Engineer: How does a small helical binder grip a surface where exposed hydrophobic side chains sit among polar loops and strand backbone? The target is a GreA/GreB family elongation factor from Desulfovibrionaceae.

Target sequence: MNNAPAITITAQDAERLESLLDSLSPDAFPQLEVLERELERAIIVEPDKIPPTVVTMNSVVRFKLRPSGAVHRLKLVYPRHSAAEGETVSILAPVGSALLGLAEGDEITWPNASGGTLQLVVDHIEYQPERSGNFEL

Starting minibinder, 81 residues: GSEELSDEEFLRLAFRYLRRFRRALRLEGKTKENIAEAMRRVYEKTRNLYVLYFIAQFFLEDEEIYRTALEVWREAEREQQ

Here is the predicted structure of the unmutated complex.
Amino acid sequence: MNNAPAITITAQDAERLESLLDSLSPDAFPQLEVLERELERAIIVEPDKIPPTVVTMNSVVRFKLRPSGAVHRLKLVYPRHSAAEGETVSILAPVGSALLGLAEGDEITWPNASGGTLQLVVDHIEYQPERSGNFEL
Amino acid sequence: GSEELSDEEFLRLAFRYLRRFRRALRLEGKTKENIAEAMRRVYEKTRNLYVLYFIAQFFLEDEEIYRTALEVWREAEREQQ
Repeated sequence: MNNAPAITITAQDAERLESLLDSLSPDAFPQLEVLERELERAIIVEPDKIPPTVVTMNSVVRFKLRPSGAVHRLKLVYPRHSAAEGETVSILAPVGSALLGLAEGDEITWPNASGGTLQLVVDHIEYQPERSGNFEL
Repeated sequence: GSEELSDEEFLRLAFRYLRRFRRALRLEGKTKENIAEAMRRVYEKTRNLYVLYFIAQFFLEDEEIYRTALEVWREAEREQQ
């Protein structure tokens, strides 16, 4: 199913995501099992060791979706933080879960809820908390 | 009263209404008018701006649904002002 290399995530993000997912029932949403599997095989590093080109939680990412061609600039957030900080995408939404751990230039493809496929290309990470020294998010 | 939901309660509510929203579009058709009305029904039932915004994020790949859902979210946000 997934032949891509393991994603790299920070220890802080791994801990927070594990806590979030543990609070949900096992069938809460379709992407839950996929996200859990990605987290189980992820390479975990300390926040000050994450490459500056990798999407982390609270990163502001510019990316393109296909087939629509839409370009977005969105902050990857935990639930309920989205409305207060401008345009965001939740880690629990399909695009959000796909972004975590990708590097600039990476591409990923997955099935969407309507039966087709979604492709995502990371163009640029405009803000990464870890690159900016912000470890308190 | 306390209207603050736990993260778990919020997510159960949000995914419930995401399913209802998808079903409404499937049954009623995916016109701008139907999208907006379905989103307004979500707001009427939940009175929760975060649920509306959460739902919109699931449709980033469908520009008309995404933009229309955000329009309804902005309408609801103004109403709560």

Analyst: It has to cover the nonpolar groups without leaving buried polar ones unpaired. All the structures and outcomes here come from a structural model, so they are plausible predictions that remain untested.

Engineer: What does L11Y+F58W do to the binder?

Analyst: Predicted binding is essentially unchanged. In helix 1, Tyr11 keeps leucine's contacts with target Leu24, Pro79 and Leu92 and adds Leu20. In helix 3, Trp58 extends from target Ala93 and Pro94 to Phe29, Leu92 and Ala113. Losses elsewhere, including binder Gln57's hydrogen bond to target Ser90, may offset the wider coverage. Neither substitution is kept.

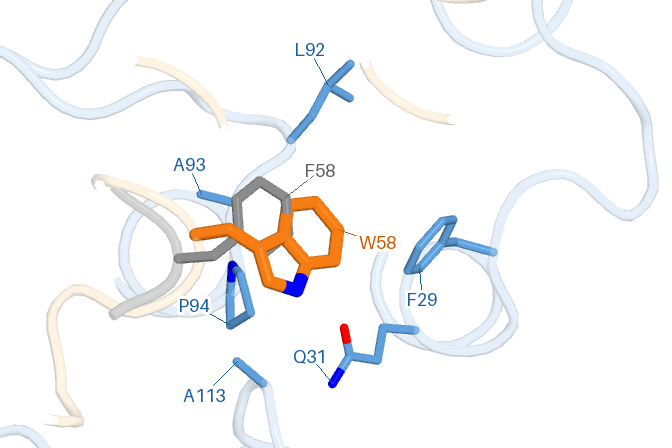
F58W, with the old side chain gray, the new one orange, and target residues including Phe29, Leu92 and Pro94 blue. The close-ups each come from a single predicted structure, whose polar contacts are dashed; some don't hold up in repeat predictions, and the text doesn't count them.

Engineer: And F15E+F54M+L60N?

Analyst: That mutant is expected to reduce affinity sharply, and it has no reliable placement. Originally, binder Phe15 and Phe54 both touch target Leu92, while the binder's loop residue Leu60 nestles among target His72, Leu74, Val89 and Val95. Polar replacements probably suit these greasy patches poorly.

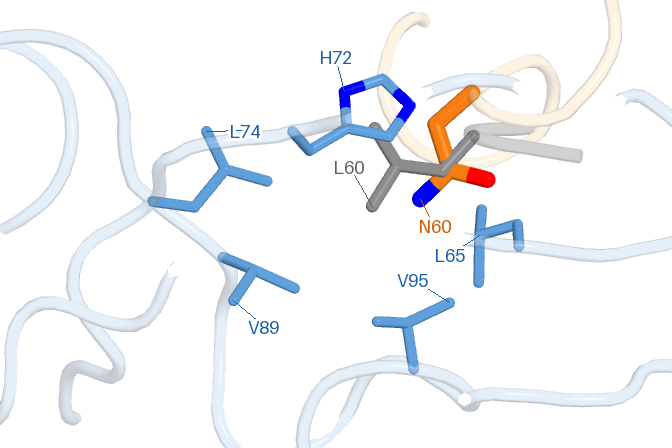
L60N overlaid on the earlier pose, near target Leu74, Val89 and Val95.

Engineer: How about L5V+Y53H+E61Q?

Analyst: Expected affinity holds level, so the start stays. Val5 retains the backbone hydrogen bond to target Arg80, and Gln61 still meets target Leu118. His53 loses tyrosine's contact with target Ser82 and its hydrogen bond to the Thr88 backbone, suggesting these are dispensable.

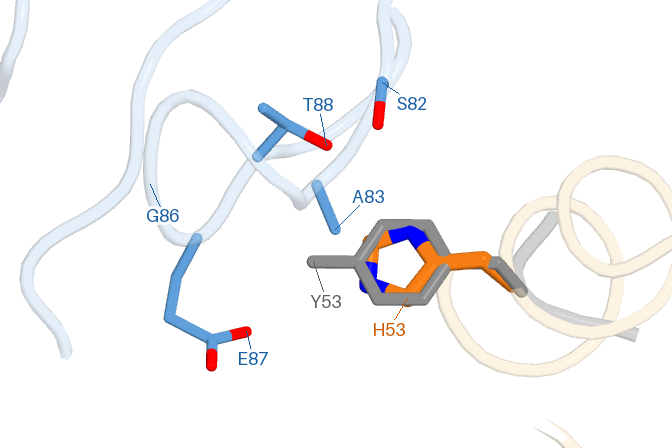
Y53H beside target Ser82, Ala83, Glu87 and Thr88.

Engineer: What happens with L5S+Y66Q?

Analyst: A large predicted loss, with no trustworthy bound structure. Tyr66 in binder helix 4 originally leans against target His72. Serine can still offer Leu5's backbone bond, so losing the aromatic ring is a plausible cause, though the effects are not separated.

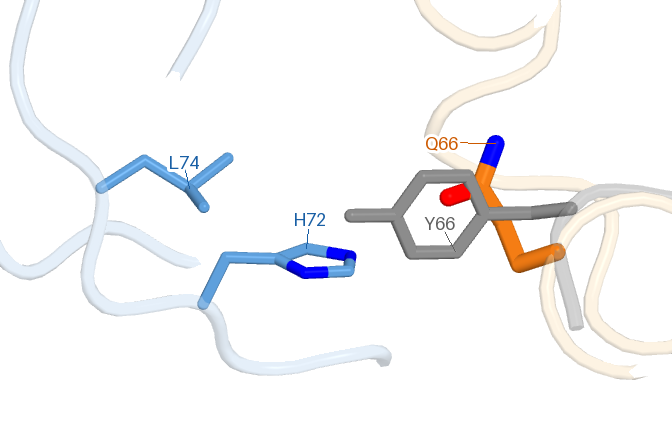
Y66Q overlaid on the earlier pose, near target His72 and Leu74.

Engineer: And E8Q+F54K?

Analyst: The pair is predicted to diminish binding greatly, leaving the pose uncertain. Binder Glu8 only grazes target Ser23, whereas Phe54 covers target Ser90 and Leu92. Putting lysine there probably exchanges good packing for the cost of stripping water from a charge.

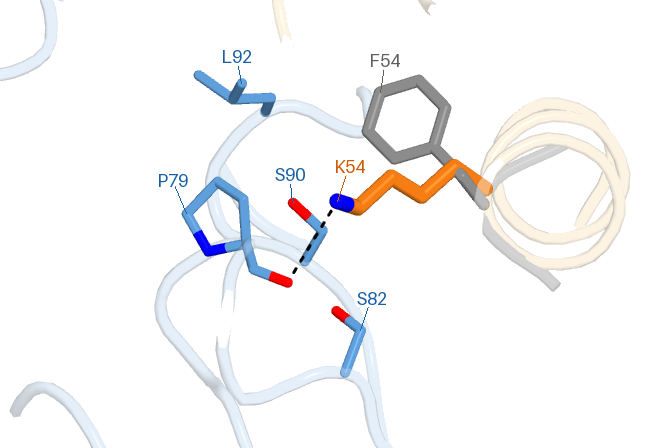
F54K with target Pro79, Ser82, Ser90 and Leu92.

Engineer: What about L5T+F58N?

Analyst: Expected affinity falls steeply, and the new contacts cannot be assigned. Binder Phe58 originally lies over target Ala93 and Pro94. Proline makes a good partner for an aromatic face, which the small, polar asparagine probably cannot replace.

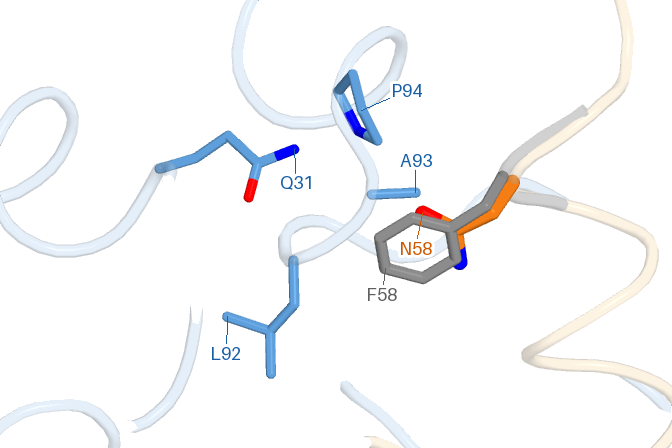
F58N overlaid on the earlier pose, near target Leu92, Ala93 and Pro94.

Engineer: How does L5Q+L11I+Q57S fare?

Analyst: It brings a large predicted loss and no settled orientation. Binder Leu11 originally fits against target Leu24, Pro79 and Leu92, and Gln57 bonds to the target's Ser90 backbone. Isoleucine branches closer to the main chain and serine has less reach, so either could disturb the fit.

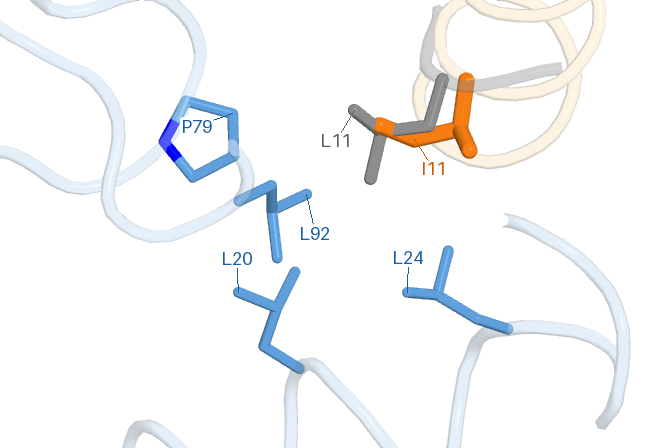
L11I overlaid on the earlier pose, near target Leu24, Pro79 and Leu92.

Engineer: And L60R+E63L?

Analyst: This is expected to reduce affinity severely, with no dependable pose. Binder Glu63 only skims target Ala70, so suspicion falls on position 60, where a long, charged arginine replaces the leucine facing target Leu74, Val89 and Val95.

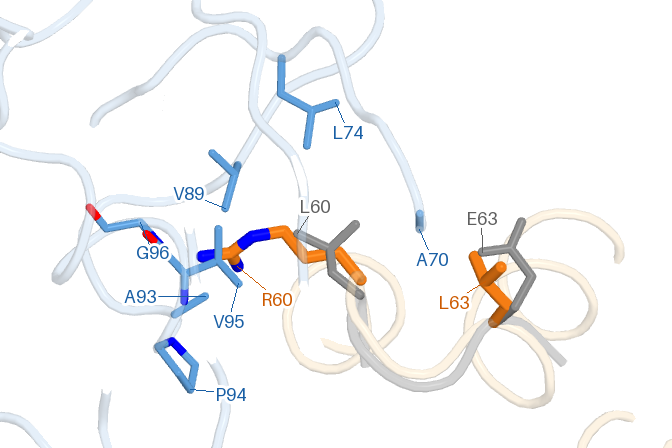
L60R+E63L overlaid on the earlier pose, near target Ala70, Leu74, Val89 and Val95.

Engineer: What comes of L5W+F58L+E61S?

Analyst: It is predicted to diminish binding, and its placement is unclear. Leu58 stays hydrophobic but lacks the flat ring that covers target Pro94, while Ser61 may fall short of target Leu118, which glutamate touches. The bulky Trp5 could also contribute.

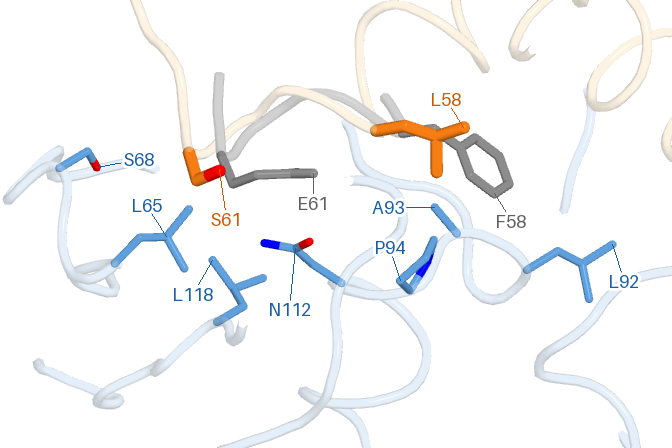
F58L+E61S with target Ala93, Pro94, Asn112 and Leu118.

Engineer: And F15Y+L60R?

Analyst: The predicted loss is large, and the complex is unresolved. Tyr15 adds a hydroxyl to a ring that originally meets target Phe29 and Leu92. Still, Arg60 recurs here with a different partner and the same result, suggesting that the target's patch around Val95 rejects charge.

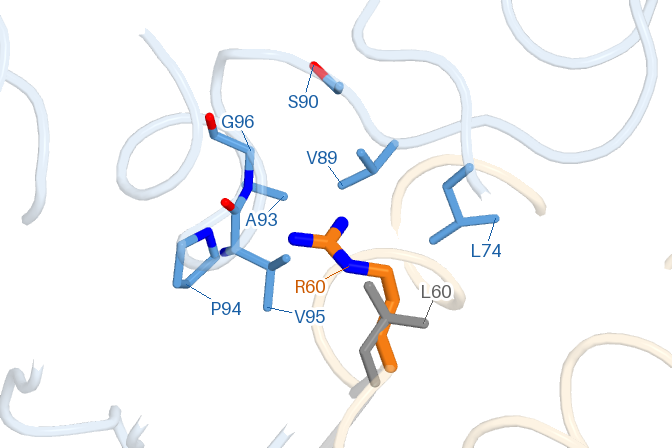
L60R overlaid on the earlier pose, near target Leu74, Val89 and Val95.

Engineer: What does D7E+E61D do?

Analyst: It is predicted to boost binding greatly and becomes the best design so far. Asp61 keeps the contact with target Leu118 and adds a hydrogen bond to Asn112, perhaps because the shorter side chain positions its carboxylate better. Glu7, like the original aspartate, only brushes the target. Elsewhere, binder Leu18 and Arg22 now meet target Phe29, and Arg22 bonds to the target's Ala113 backbone. Neither substitution can take sole credit.

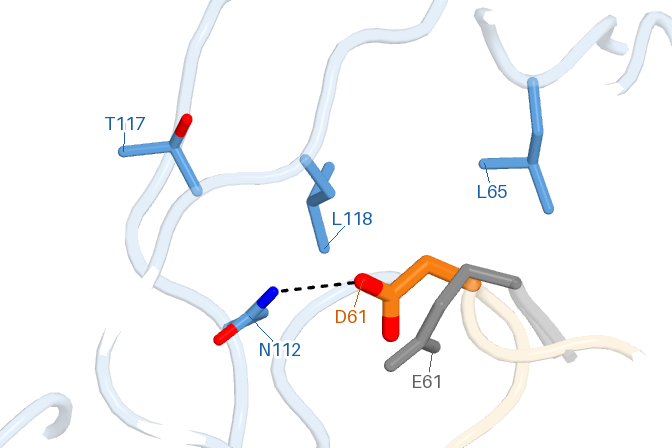
E61D with target Leu65, Asn112, Thr117 and Leu118.

Engineer: On that background, what about E7M+R22K+E63V?

Analyst: That mutant is expected to reduce affinity. Lys22 preserves arginine's bond to target Ala113 but leaves Phe29, and binder Phe15 and Phe59 lose touch with target Ala28 and Ala113, respectively. Met7 gains packing against target Pro79 and Arg80, and binder Glu4 forms a salt bridge with that arginine, apparently without compensating. Val63 scarcely reaches the target.

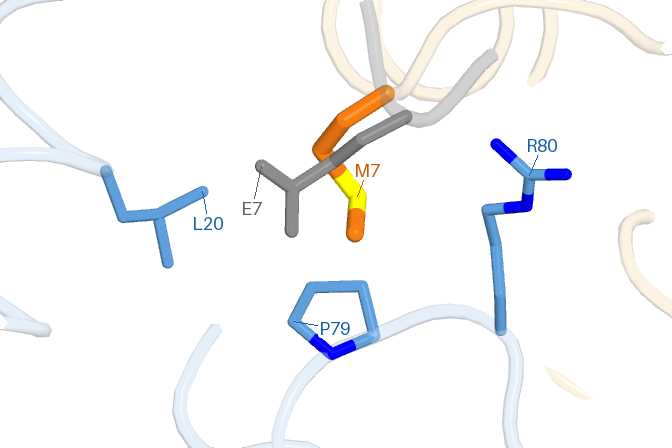
E7M with target Leu20, Pro79 and Arg80.

Engineer: And R22L+Q57T+W73Y?

Analyst: These are expected to enhance affinity, and all are carried into the best design so far. Leu22 rests against target Phe29 without arginine's hydrogen bond. Thr57 gives up glutamine's bonds to the target backbone at Thr88 and Ser90, and position 73 stays marginal. Leucine may suit the aromatic neighbor, but the contacts do not explain the gain.

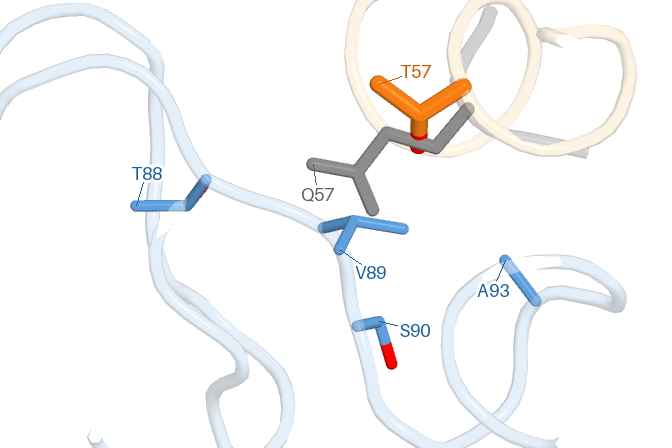
Q57T with target Thr88, Val89, Ser90 and Ala93.

Engineer: How does E3D+L11A+F15L compare?

Analyst: Predicted affinity is about the same, and the mutant is not kept. Asp3 loses a backbone bond to target Arg80, Ala11 retains only glancing contacts, and Leu15 keeps target Phe29 while exchanging Ala28 and Leu92 for Leu24. New contacts from binder Glu7 and Glu8 may compensate. Evidently position 11 need not always be bulky.

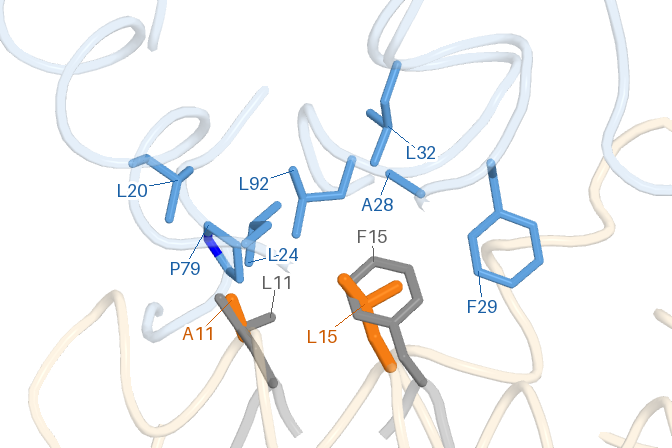
L11A+F15L with target Leu24, Phe29, Pro79 and Leu92.

Engineer: What about G1S+E3D?

Analyst: No appreciable change in binding is predicted, so neither is adopted. Binder residue 1 has no lasting contact as glycine or serine. Asp3 again loses the bond to target Arg80, which therefore seems to matter little.

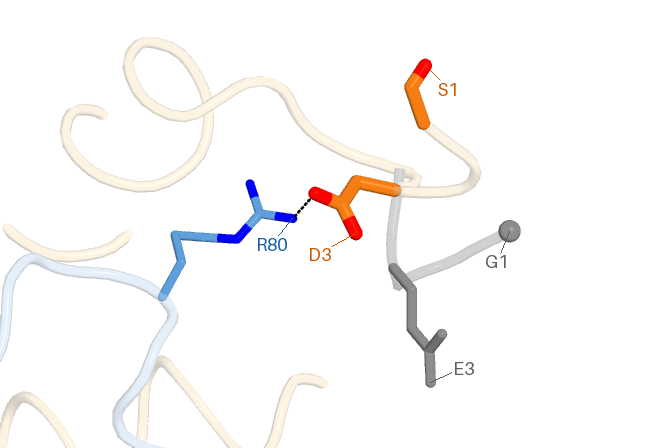
G1S+E3D near target Arg80, with the old binder overlaid on the new pose.

Engineer: And L11R+F58Y+F59V?

Analyst: Together they are predicted to diminish binding sharply. Arg11 bonds to target Ser23 but abandons Leu24 and Pro79. Tyr58 keeps phenylalanine's contacts and adds a hydrogen bond to target Gln31, while Val59 nearly loses target Ala113. Binder Arg19 gains a salt bridge to target Asp27, yet the new polar interactions probably fail to repay the lost packing and displaced water.

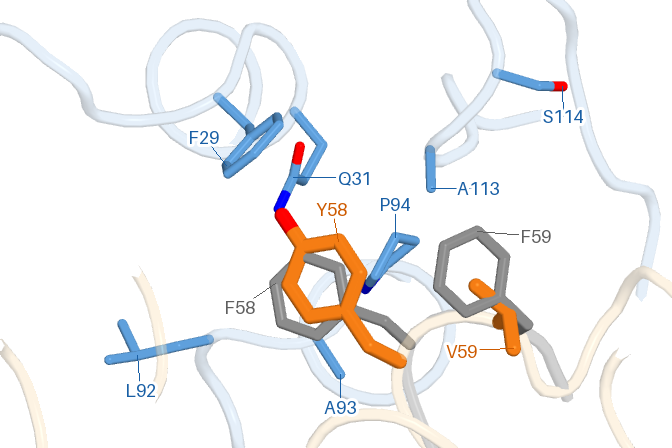
F58Y+F59V with target Phe29, Gln31, Pro94 and Ala113.

Engineer: What happens with E3F+L5N+S6K?

Analyst: Expected affinity stays much the same, and the best design so far stands. Binder positions 3 and 5 lose their backbone bonds to target Arg80. Lys6 meets target His81, where serine only grazes Arg80, and binder Glu8 gains contact with target Ser23. This end of the binder appears adaptable.

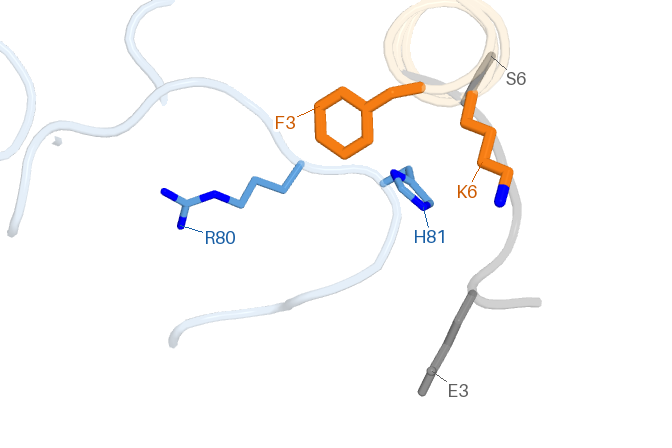
E3F+S6K with target Arg80 and His81.

Engineer: Which design is best overall?

Analyst: The one carrying D7E+R22L+Q57T+E61D+W73Y, with a large predicted gain over the start and a confidently modelled interface.

Final sequence: GSEELSEEEFLRLAFRYLRRFLRALRLEGKTKENIAEAMRRVYEKTRNLYVLYFIATFFLDDEEIYRTALEVYREAEREQQ

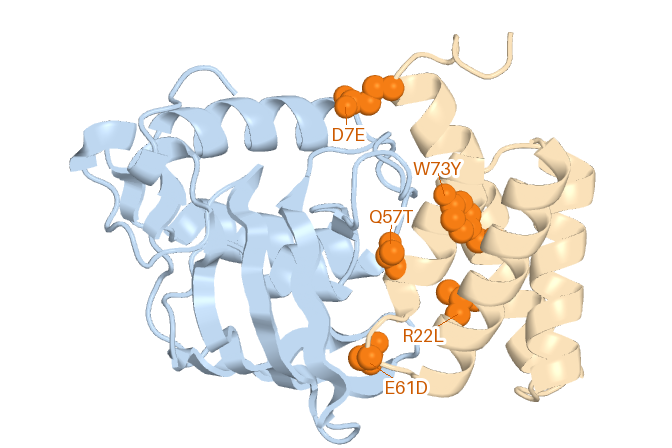
The final complex, with the target pale blue, the binder pale orange and side chains that differ from the start as orange spheres.

Engineer: What does this target want from a binder?

Analyst: The predictions favor a hydrophobic center, although each position's role is inferred from combined substitutions. Binder Phe54 and Phe58 supply aromatic faces for the target's Ser90 to Pro94 stretch, and Leu60 supplies an aliphatic side chain for target Leu74, Val89 and Val95. Nonpolar residues at binder positions 15, 18 and 22 surround target Phe29. Binder Phe59 and Tyr66 also seem worth keeping.

At the rim, the favored design places a short acidic side chain at position 61, beside target Asn112, together with Glu7. The binder's N-terminal loop tolerates variety, and position 11 accepts tyrosine or alanine in some combinations. The predictions argue against charge at binder positions 11, 15, 54 and 60, against small polar residues at 58 and 60, and against giving up hydrophobic packing merely to add hydrogen bonds.